Reshaping a nanobody against a UspA domain-containing protein

The site on this UspA domain-containing protein from Nitrososphaerota poses a mixed chemical problem. Nonpolar side chains, charged groups and exposed backbone lie close together across helices, strands and loops, so a binder must cover the greasy parts without leaving the polar ones short of partners.

The target sequence is MMFSKMLTRILVPYDGSKYSVKALTKAMELSHNLDSEIFLFTVVYVDYISPPGMLGFTRTKSEKEVIKKWTESVKADAEKMLKLAVKRCEEKGISASYNITQGNIANEILSFAKRKRISLIVIGSHGLHGIGKLKTLGSVSRRVSEQAKCPVLLVR

The starting nanobody is QVQLVETGGGLVQPGGSLRLSCTASGFTSKSYSDYWVRQAPGKGLEWLSEISTSGGSTSYADSVKGRFTISRDNAKNTLYLQMNSLQPDDTAVYFCAKLYLSGGIGITLHLYWGQGTQVTVSS

Co-folded model of the target and the binder:
């Protein structure tokens, strides 16, 4: 008798927003019907612009140190958030882990999915709202769904 | 439209005091951390002070520690820098900077700058 040991490896990009919480909730629902593992994944991206009149200058040592401090602080906060999300999965009997990286958000998601042989990406999708970064989030969803080598589920 | 506006700069004699203000408008969330940064004539940026939203903690560059105090009034959306015992080498353009996080699929760190206010310390 051949045993099926295929684990569905589900990637959930997660930042604690309502859209990423909805994506995680959907992934957990799918896990009830699958032998699955959830990979929670947070990417930190720095959109740094120098002050007025300093455009084009190479970053100084002090600016590099400040950016490093920022990203380490945000990663520490993200780790606390992700540990709580993993605990929520485990309370429902679902195997989960987390990873945090730094870089371009879509690129890091796609690279992680390839490296971890992710079988499904469950990613939040959202409507337009009154913040100026809504188009950036749409751009990431589009790139991930266009370039992923596995199915992508957009959660509304 | 988001905007940071510094006020309170000017001419002051050595040993004097000034209070800078930075008023934020158009932002829909609280900042993650706030900064005062200065640029003296012909020099690069000097990061003077930080006040974090998450920890309520402050920090200072050695050059201003004990003389400068960062504070924030959340009800007025205003960041302050109290500058005491001013010296001629404190002459600079002073900027506020605010670090915001946005989310969705990942966490993006955004740094916003004011236009700067001139502080001149001279007899």

All structures and outcomes here are computed, from predicted complexes assessed at their interface, and none is measured. Numbering runs sequentially along each chain, without an antibody scheme. Each step modifies the reference, meaning the best design so far. Substitutions come in pairs, so assigning an effect to either is an inference.

At the start, the binder's CDR3 loop pairs backbone to backbone with target Val43, Tyr45 and Asp47. Side chains from CDR1, CDR3 and the framework gather around the target helix bearing Trp70, Val74 and Asp77.

The binder bearing G104K/I105Y is predicted to stick to the target about as well as the reference, which stays. In CDR3, Lys104 keeps a backbone hydrogen bond to target Asp15, loses one to Ser17 and meets His126. Binder Tyr105 covers target Ile123 and Val140, as isoleucine does, and adds hydrogen bonds to Asp15 and Ser141, for no evident net gain.

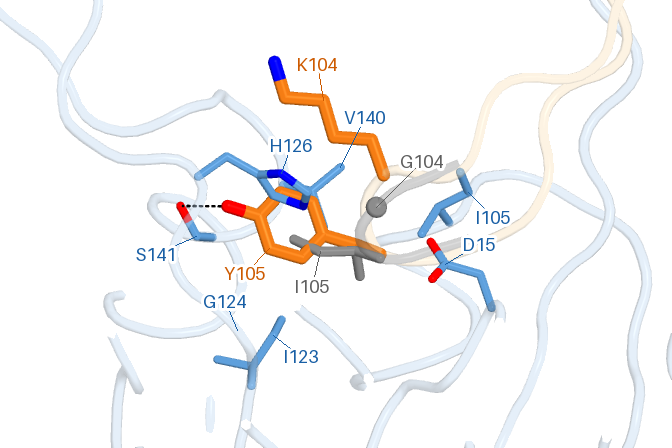
G104K/I105Y near target Asp15, His126, Val140 and Ser141, with old side chains gray, new ones orange and target residues blue. The close-ups each come from a single predicted structure, whose polar contacts are dashed; the text goes by what most predictions agree on, which may be fewer bonds.

Once G103L/I105G is made, the binder is expected to grip more tightly, and it becomes the reference. Binder Gly103 only grazes target Asp15, whereas Leu103 rests against Asp15 and Ser17 and pairs with the backbone of Leu128. Binder Gly105 gives up nonpolar contact with target Ile105, Ile123 and Val140, but it and neighboring Gly106 gain backbone hydrogen bonds to target Asp15. Shedding a side chain may let the loop settle around that aspartate.

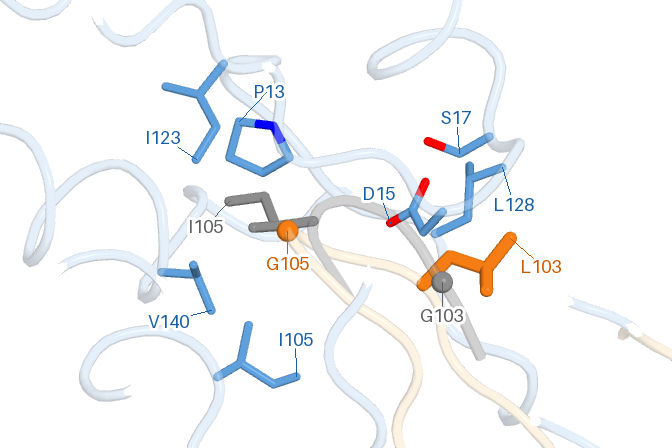
G103L/I105G with target Asp15, Ser17, Ile123, Leu128 and Val140.

For the binder carrying S29H/L101S, the modelled association is disfavored, and the pair is dropped. In CDR1, Ser29 hydrogen-bonds to the backbone of target Gly130, while His29 finds no lasting partner, and adjacent binder residues let go of target Ile131 and Gly132. Binder Ser101 loses leucine's faint touch on target Val74 and Gly130. A new salt bridge from binder Lys30 to target Asp77 apparently cannot compensate.

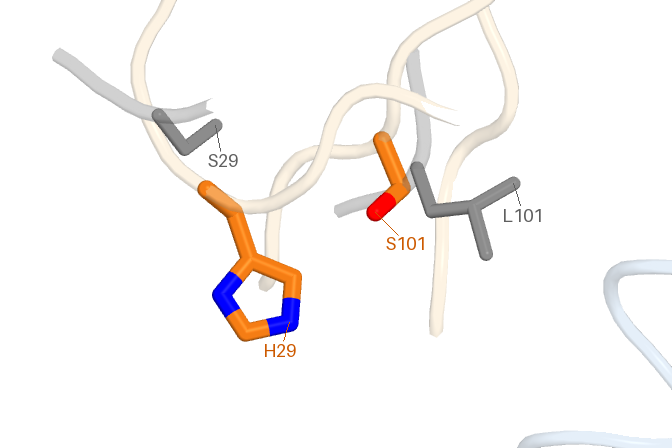
S29H/L101S, with the old binder laid onto the new pose and no target residue close enough to draw.

Were the binder to take on S102G/Y112F, predicted binding would hardly change, so the reference stands. Binder Gly102 loses serine's contact with target His129. Binder Phe112 lies against target Ile131 just as tyrosine does, suggesting that the hydroxyl matters little in this pose.

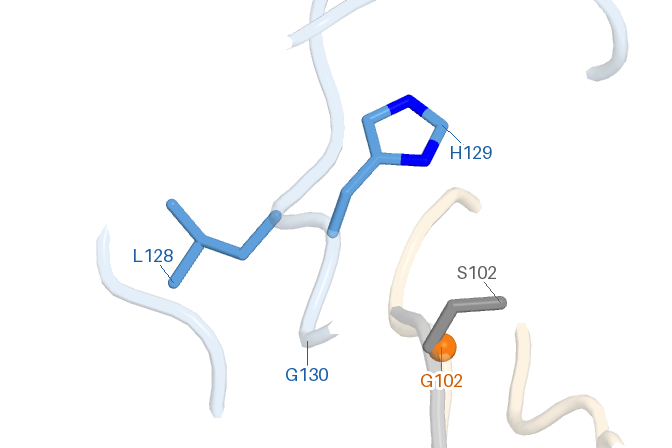
S102G beside target Leu128, His129 and Gly130.

With G104E/L109M, the binder is computed to hold about as well as the reference, and neither substitution is kept. Binder Glu104 retains the backbone bond to target Asp15 and reaches Gly127 and Val140. In CDR3, flexible Met109 preserves leucine's backbone pairing and its contacts with target Val46, Trp70 and Val74, adding Val44 and Thr71. This pocket seems to accept another nonaromatic, greasy side chain.

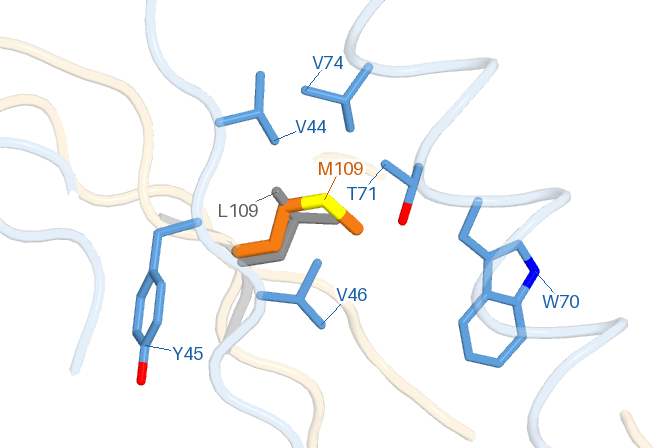
L109M among target Val44, Val46, Trp70, Thr71 and Val74.

After Y100Q/S102D, the predicted grip is about as tight as before, leaving the reference in place. Binder Tyr100 and Ser102 touch target Ile131 and His129, respectively, while their replacements make no steady contact. CDR1 also loses hydrogen bonds to that stretch of the target. These contacts appear dispensable, which cautions against blaming them alone for the S29H/L101S result.

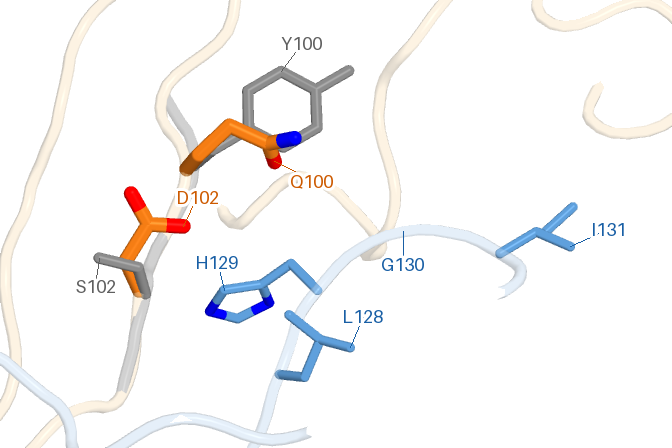
Y100Q/S102D alongside target Leu128 through Ile131.

For T28Q/L109W, association is strongly disfavored in the model, and the pair is discarded. Binder Gln28 loses threonine's hydrogen bond to the backbone of target Gly132. Binder Trp109 keeps the backbone pairing but no longer touches target Trp70. Its rigid indole is probably too large for the space between strand and helix, and may explain why binder Tyr32 slips from target Ser73 and Val74.

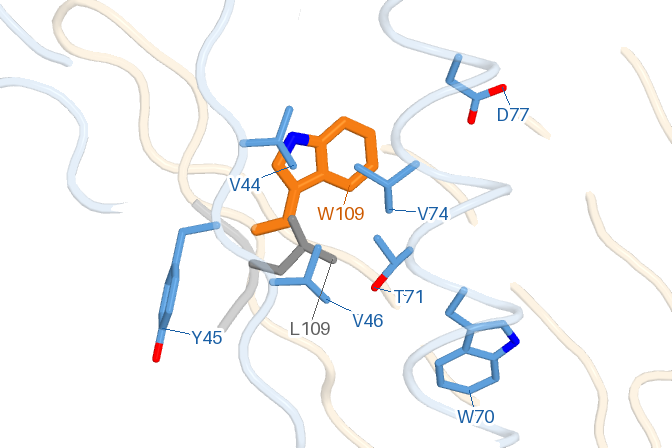
L109W with target Val46, Trp70, Val74 and Asp77.

Taking on Y32R/L109I brings a predicted improvement in binding, and both substitutions carry forward. In CDR1, Arg32 keeps tyrosine's contacts with target Ser73 and Val74 and turns the hydrogen bond to Asp77 into a salt bridge. Binder Ile109, the same size as leucine but branched nearer the backbone, adds target Val44 and Thr71. Charge pairing, a closer fit or both could be responsible.

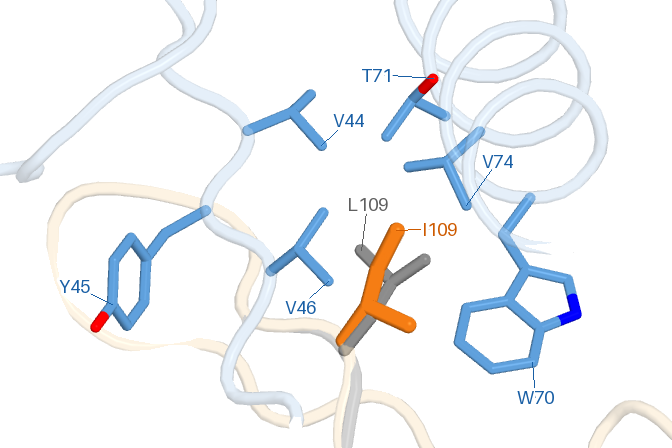
L109I among target Val44, Val46, Trp70, Thr71 and Val74.

The binder bearing H110Y/L111D is predicted to stick far worse than the reference and is set aside. In CDR3, Tyr110 leans on target Asp47 without histidine's hydrogen bond. Binder Asp111 gains a bond to the backbone of target Ile49, but puts a carboxylate where leucine meets target Tyr48 and Trp70. Stripping water from a charge beside these rings is likely costly.

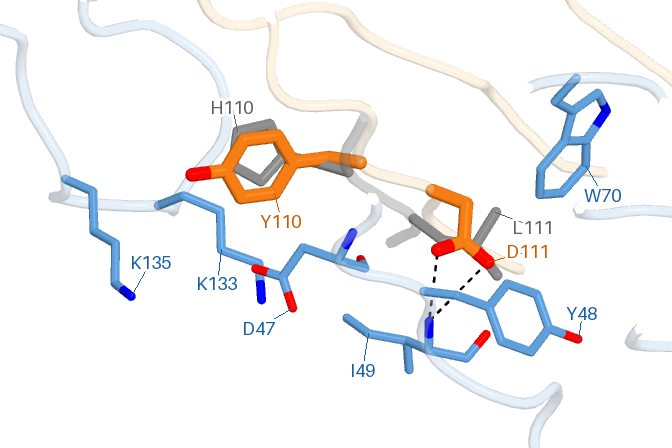
H110Y/L111D near target Asp47, Tyr48, Ile49 and Trp70.

Once L101R/G105Y is made, the modelled grip loosens, so the reference remains. Binder Arg101 still touches target Val74 and now engages Ser73 and Asp77, but binder Arg32 loses its own bond to that serine, hinting at competition. Binder Tyr105 adds packing and hydrogen bonds around target Gly124 and Ser141. These gains do not explain the outcome, and the cost may lie in losing glycine's flexibility.

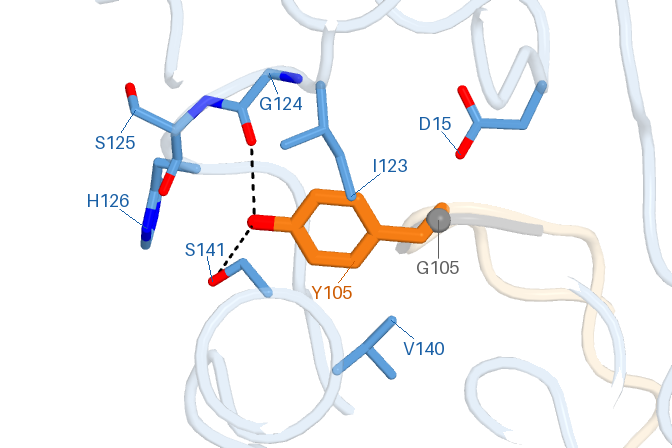
G105Y with target Asp15, Ile123, Gly124, Val140 and Ser141.

For the binder carrying Y35R/G106D, predicted association is heavily disfavored, and the pair is dropped. In the reference, Tyr35 of CDR1 lies against target Val66 and Trp70 and hydrogen-bonds to the latter, while binder Gly106 skims target Asp15, Val43 and Ile105. The variant cannot be placed reliably, so lost aromatic packing and repulsion from target Asp15 are only conjectures.

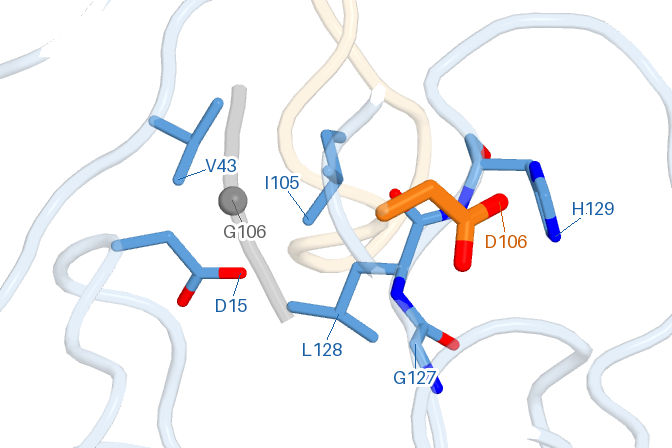
G106D, laid onto the earlier design's pose, near target Asp15, Val43 and Ile105.

Were the binder to adopt G106M/I109Y, the expected result would be a large loss of binding, so neither is kept. Binder Met106 adds packing against target Val43, Tyr45 and Ile105. Binder Tyr109 reaches target Asp77 with a hydrogen bond but abandons Val44, Val46, Trp70 and Thr71. As with tryptophan, an aromatic ring seems unable to fit the pocket.

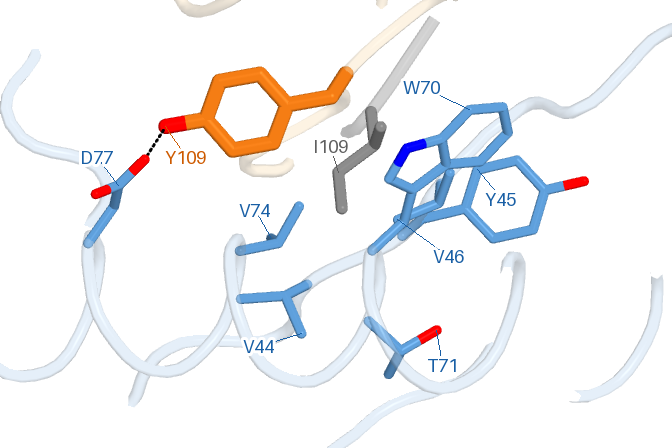
I109Y with target Val44, Val46, Trp70, Val74 and Asp77.

With S52R/H110R, the binder is predicted to stick better and becomes the reference. In CDR2, Ser52 has no steady partner, whereas the longer Arg52 forms a salt bridge with target Asp77. Binder Arg110 replaces histidine's hydrogen bond to target Asp47 with a salt bridge and lies against Tyr48. Matching these acids plausibly helps, though the pose also shifts, bringing binder Val37 onto target Trp70 and breaking that tryptophan's hydrogen bond with binder Tyr35.

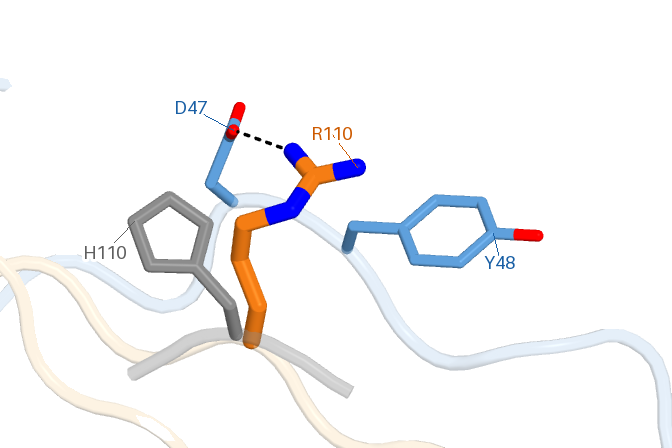
H110R beside target Asp47 and Tyr48.

After Y35A/L103D, the binder is expected to grip more loosely, and the step is not retained. Binder Ala35 still touches target Trp70, with less surface to offer than tyrosine. Binder Asp103 occupies leucine's place against target Asp15 and Ser17, bringing like charges together. Both repulsion and thinner packing may contribute.

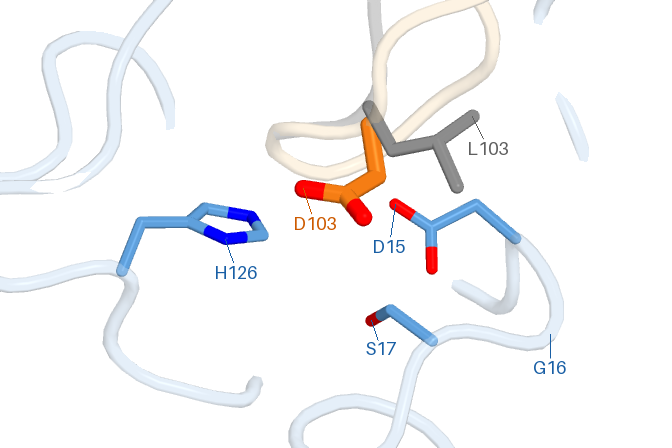
L103D near target Asp15, Gly16, Ser17 and His126.

For R32H/G105H, computed association is strongly disfavored, and the reference holds. Binder His32, shorter than arginine and mostly neutral, loses hold of target Ser73, Val74 and Asp77. Binder His105 keeps the backbone bond to target Asp15 and adds contacts with Ile123, Gly124 and Val140 as the pose shifts. Those additions seem a poor trade for an anchor on the helix.

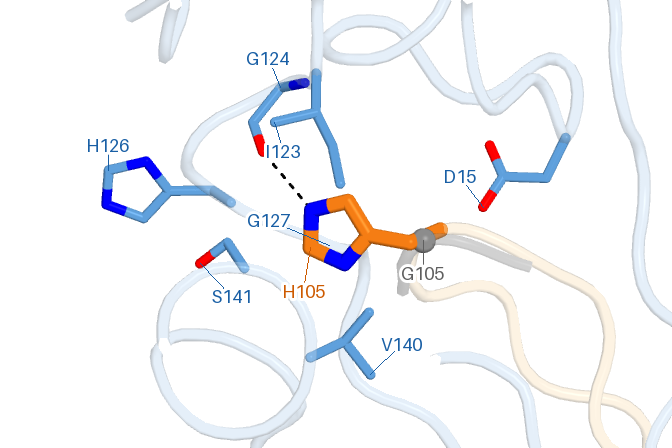
G105H with target Asp15, Ile123, Gly124 and Val140.

Taking on G106H/L111S brings a large predicted loss of binding, and the pair is discarded. Binder His106 keeps glycine's backbone bond to target Asp15 and meets Val43 and Ile105. In the reference, binder Leu111 pairs with the backbone of target Tyr48 and Ser50 and nestles among Ile49, Ile67 and Trp70. Serine retains only the tryptophan contact in a shifted pose, and is probably too small and polar for this patch.

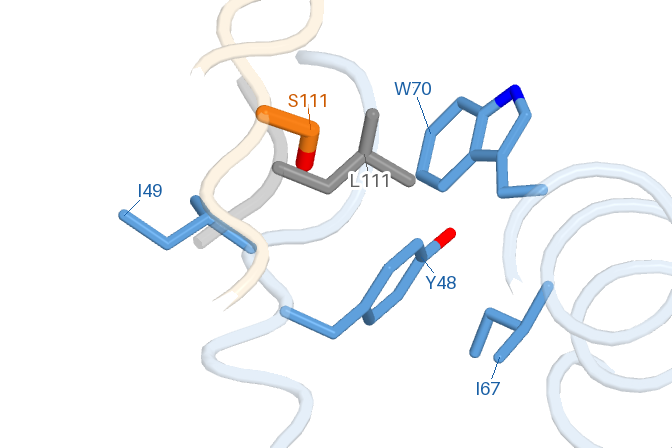
L111S among target Tyr48, Ile49, Ile67 and Trp70.

The binder bearing Y35F/G105A is modelled to stick worse, so the reference is unchanged. Binder Phe35 still meets target Trp70, although binder Val37 and Ala97 lose it. Binder Ala105 keeps the bond to target Asp15 and adds Ile123 and Val140. The contacts give no clear cause, but even a methyl group may disturb this glycine-rich turn.

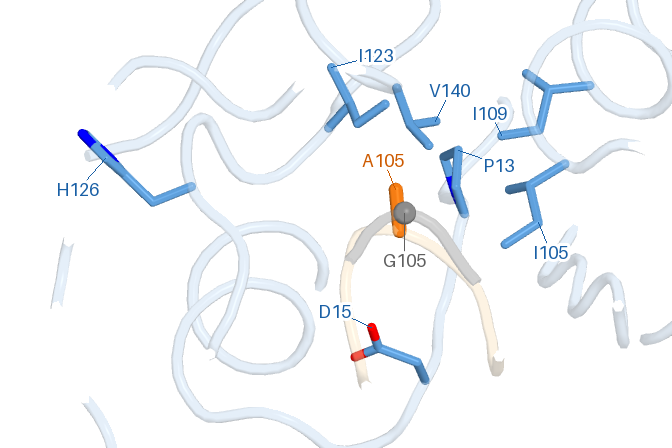
G105A near target Asp15, Ile123 and Val140.

Once G106R/I107Y is made, the predicted grip is far looser, and neither substitution is kept. Binder Arg106 loses the backbone bond to target Asp15 and only brushes its surroundings. Binder Tyr107 loses isoleucine's contact with target Thr42 and its backbone pairing with Val43 and Tyr45. The pose shifts, suggesting that the added bulk pries this part of CDR3 off the strand.

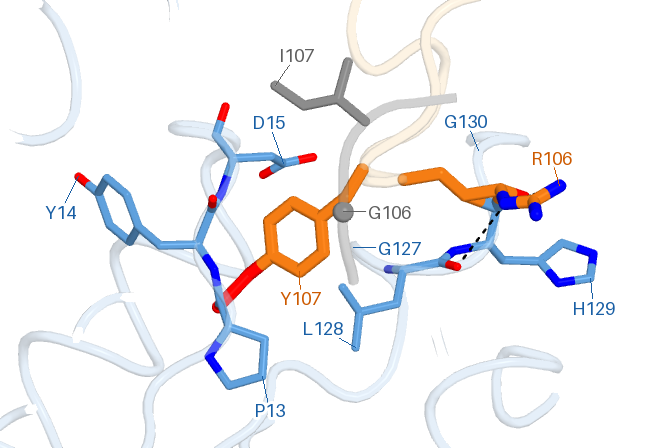
G106R/I107Y with target Pro13, Asp15, Leu128 and His129.

The best design overall carries Y32R/S52R/G103L/I105G/L109I/H110R. It is predicted to bind far better than the starting nanobody, with a confidently modelled interface.

Its sequence is QVQLVETGGGLVQPGGSLRLSCTASGFTSKSRSDYWVRQAPGKGLEWLSEIRTSGGSTSYADSVKGRFTISRDNAKNTLYLQMNSLQPDDTAVYFCAKLYLSLGGGITIRLYWGQGTQVTVSS

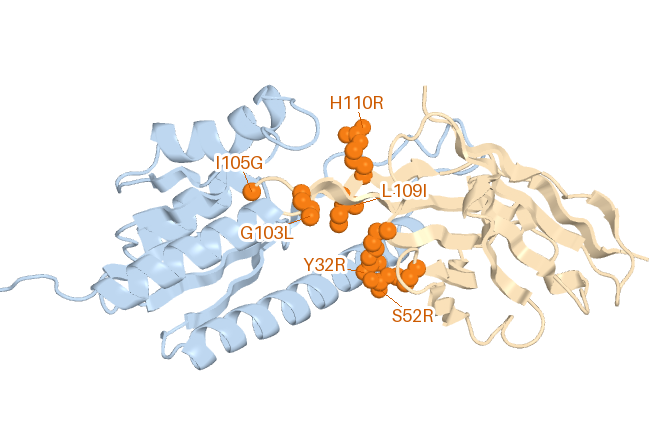
The whole final complex, with the target pale blue, the binder pale orange and side chains that differ from the start as orange spheres.

The predictions favor a CDR3 that pairs its backbone with the target from Val43 to Ser50 and presents aliphatic side chains at binder positions 107, 109 and 111. Just before that stretch, they favor binder Leu103 and glycines at 105 and 106, wrapped around target Asp15. Arginines suit binder positions 32 and 52, facing target Asp77, and 110, facing target Asp47, while binder Tyr35, Val37, Trp47 and Trp113 surround target Trp70. Binder positions 100, 102, 104 and 112 appear more tolerant.

Although no substitution is tested alone, the predictions argue against aromatic rings at binder positions 107 and 109, small polar or acidic residues at 111, an acid at 103, and side chains at 105 or 106. Extra contacts alone do not ensure better predicted binding, and the favored designs preserve the backbone pairing while matching the target's charges.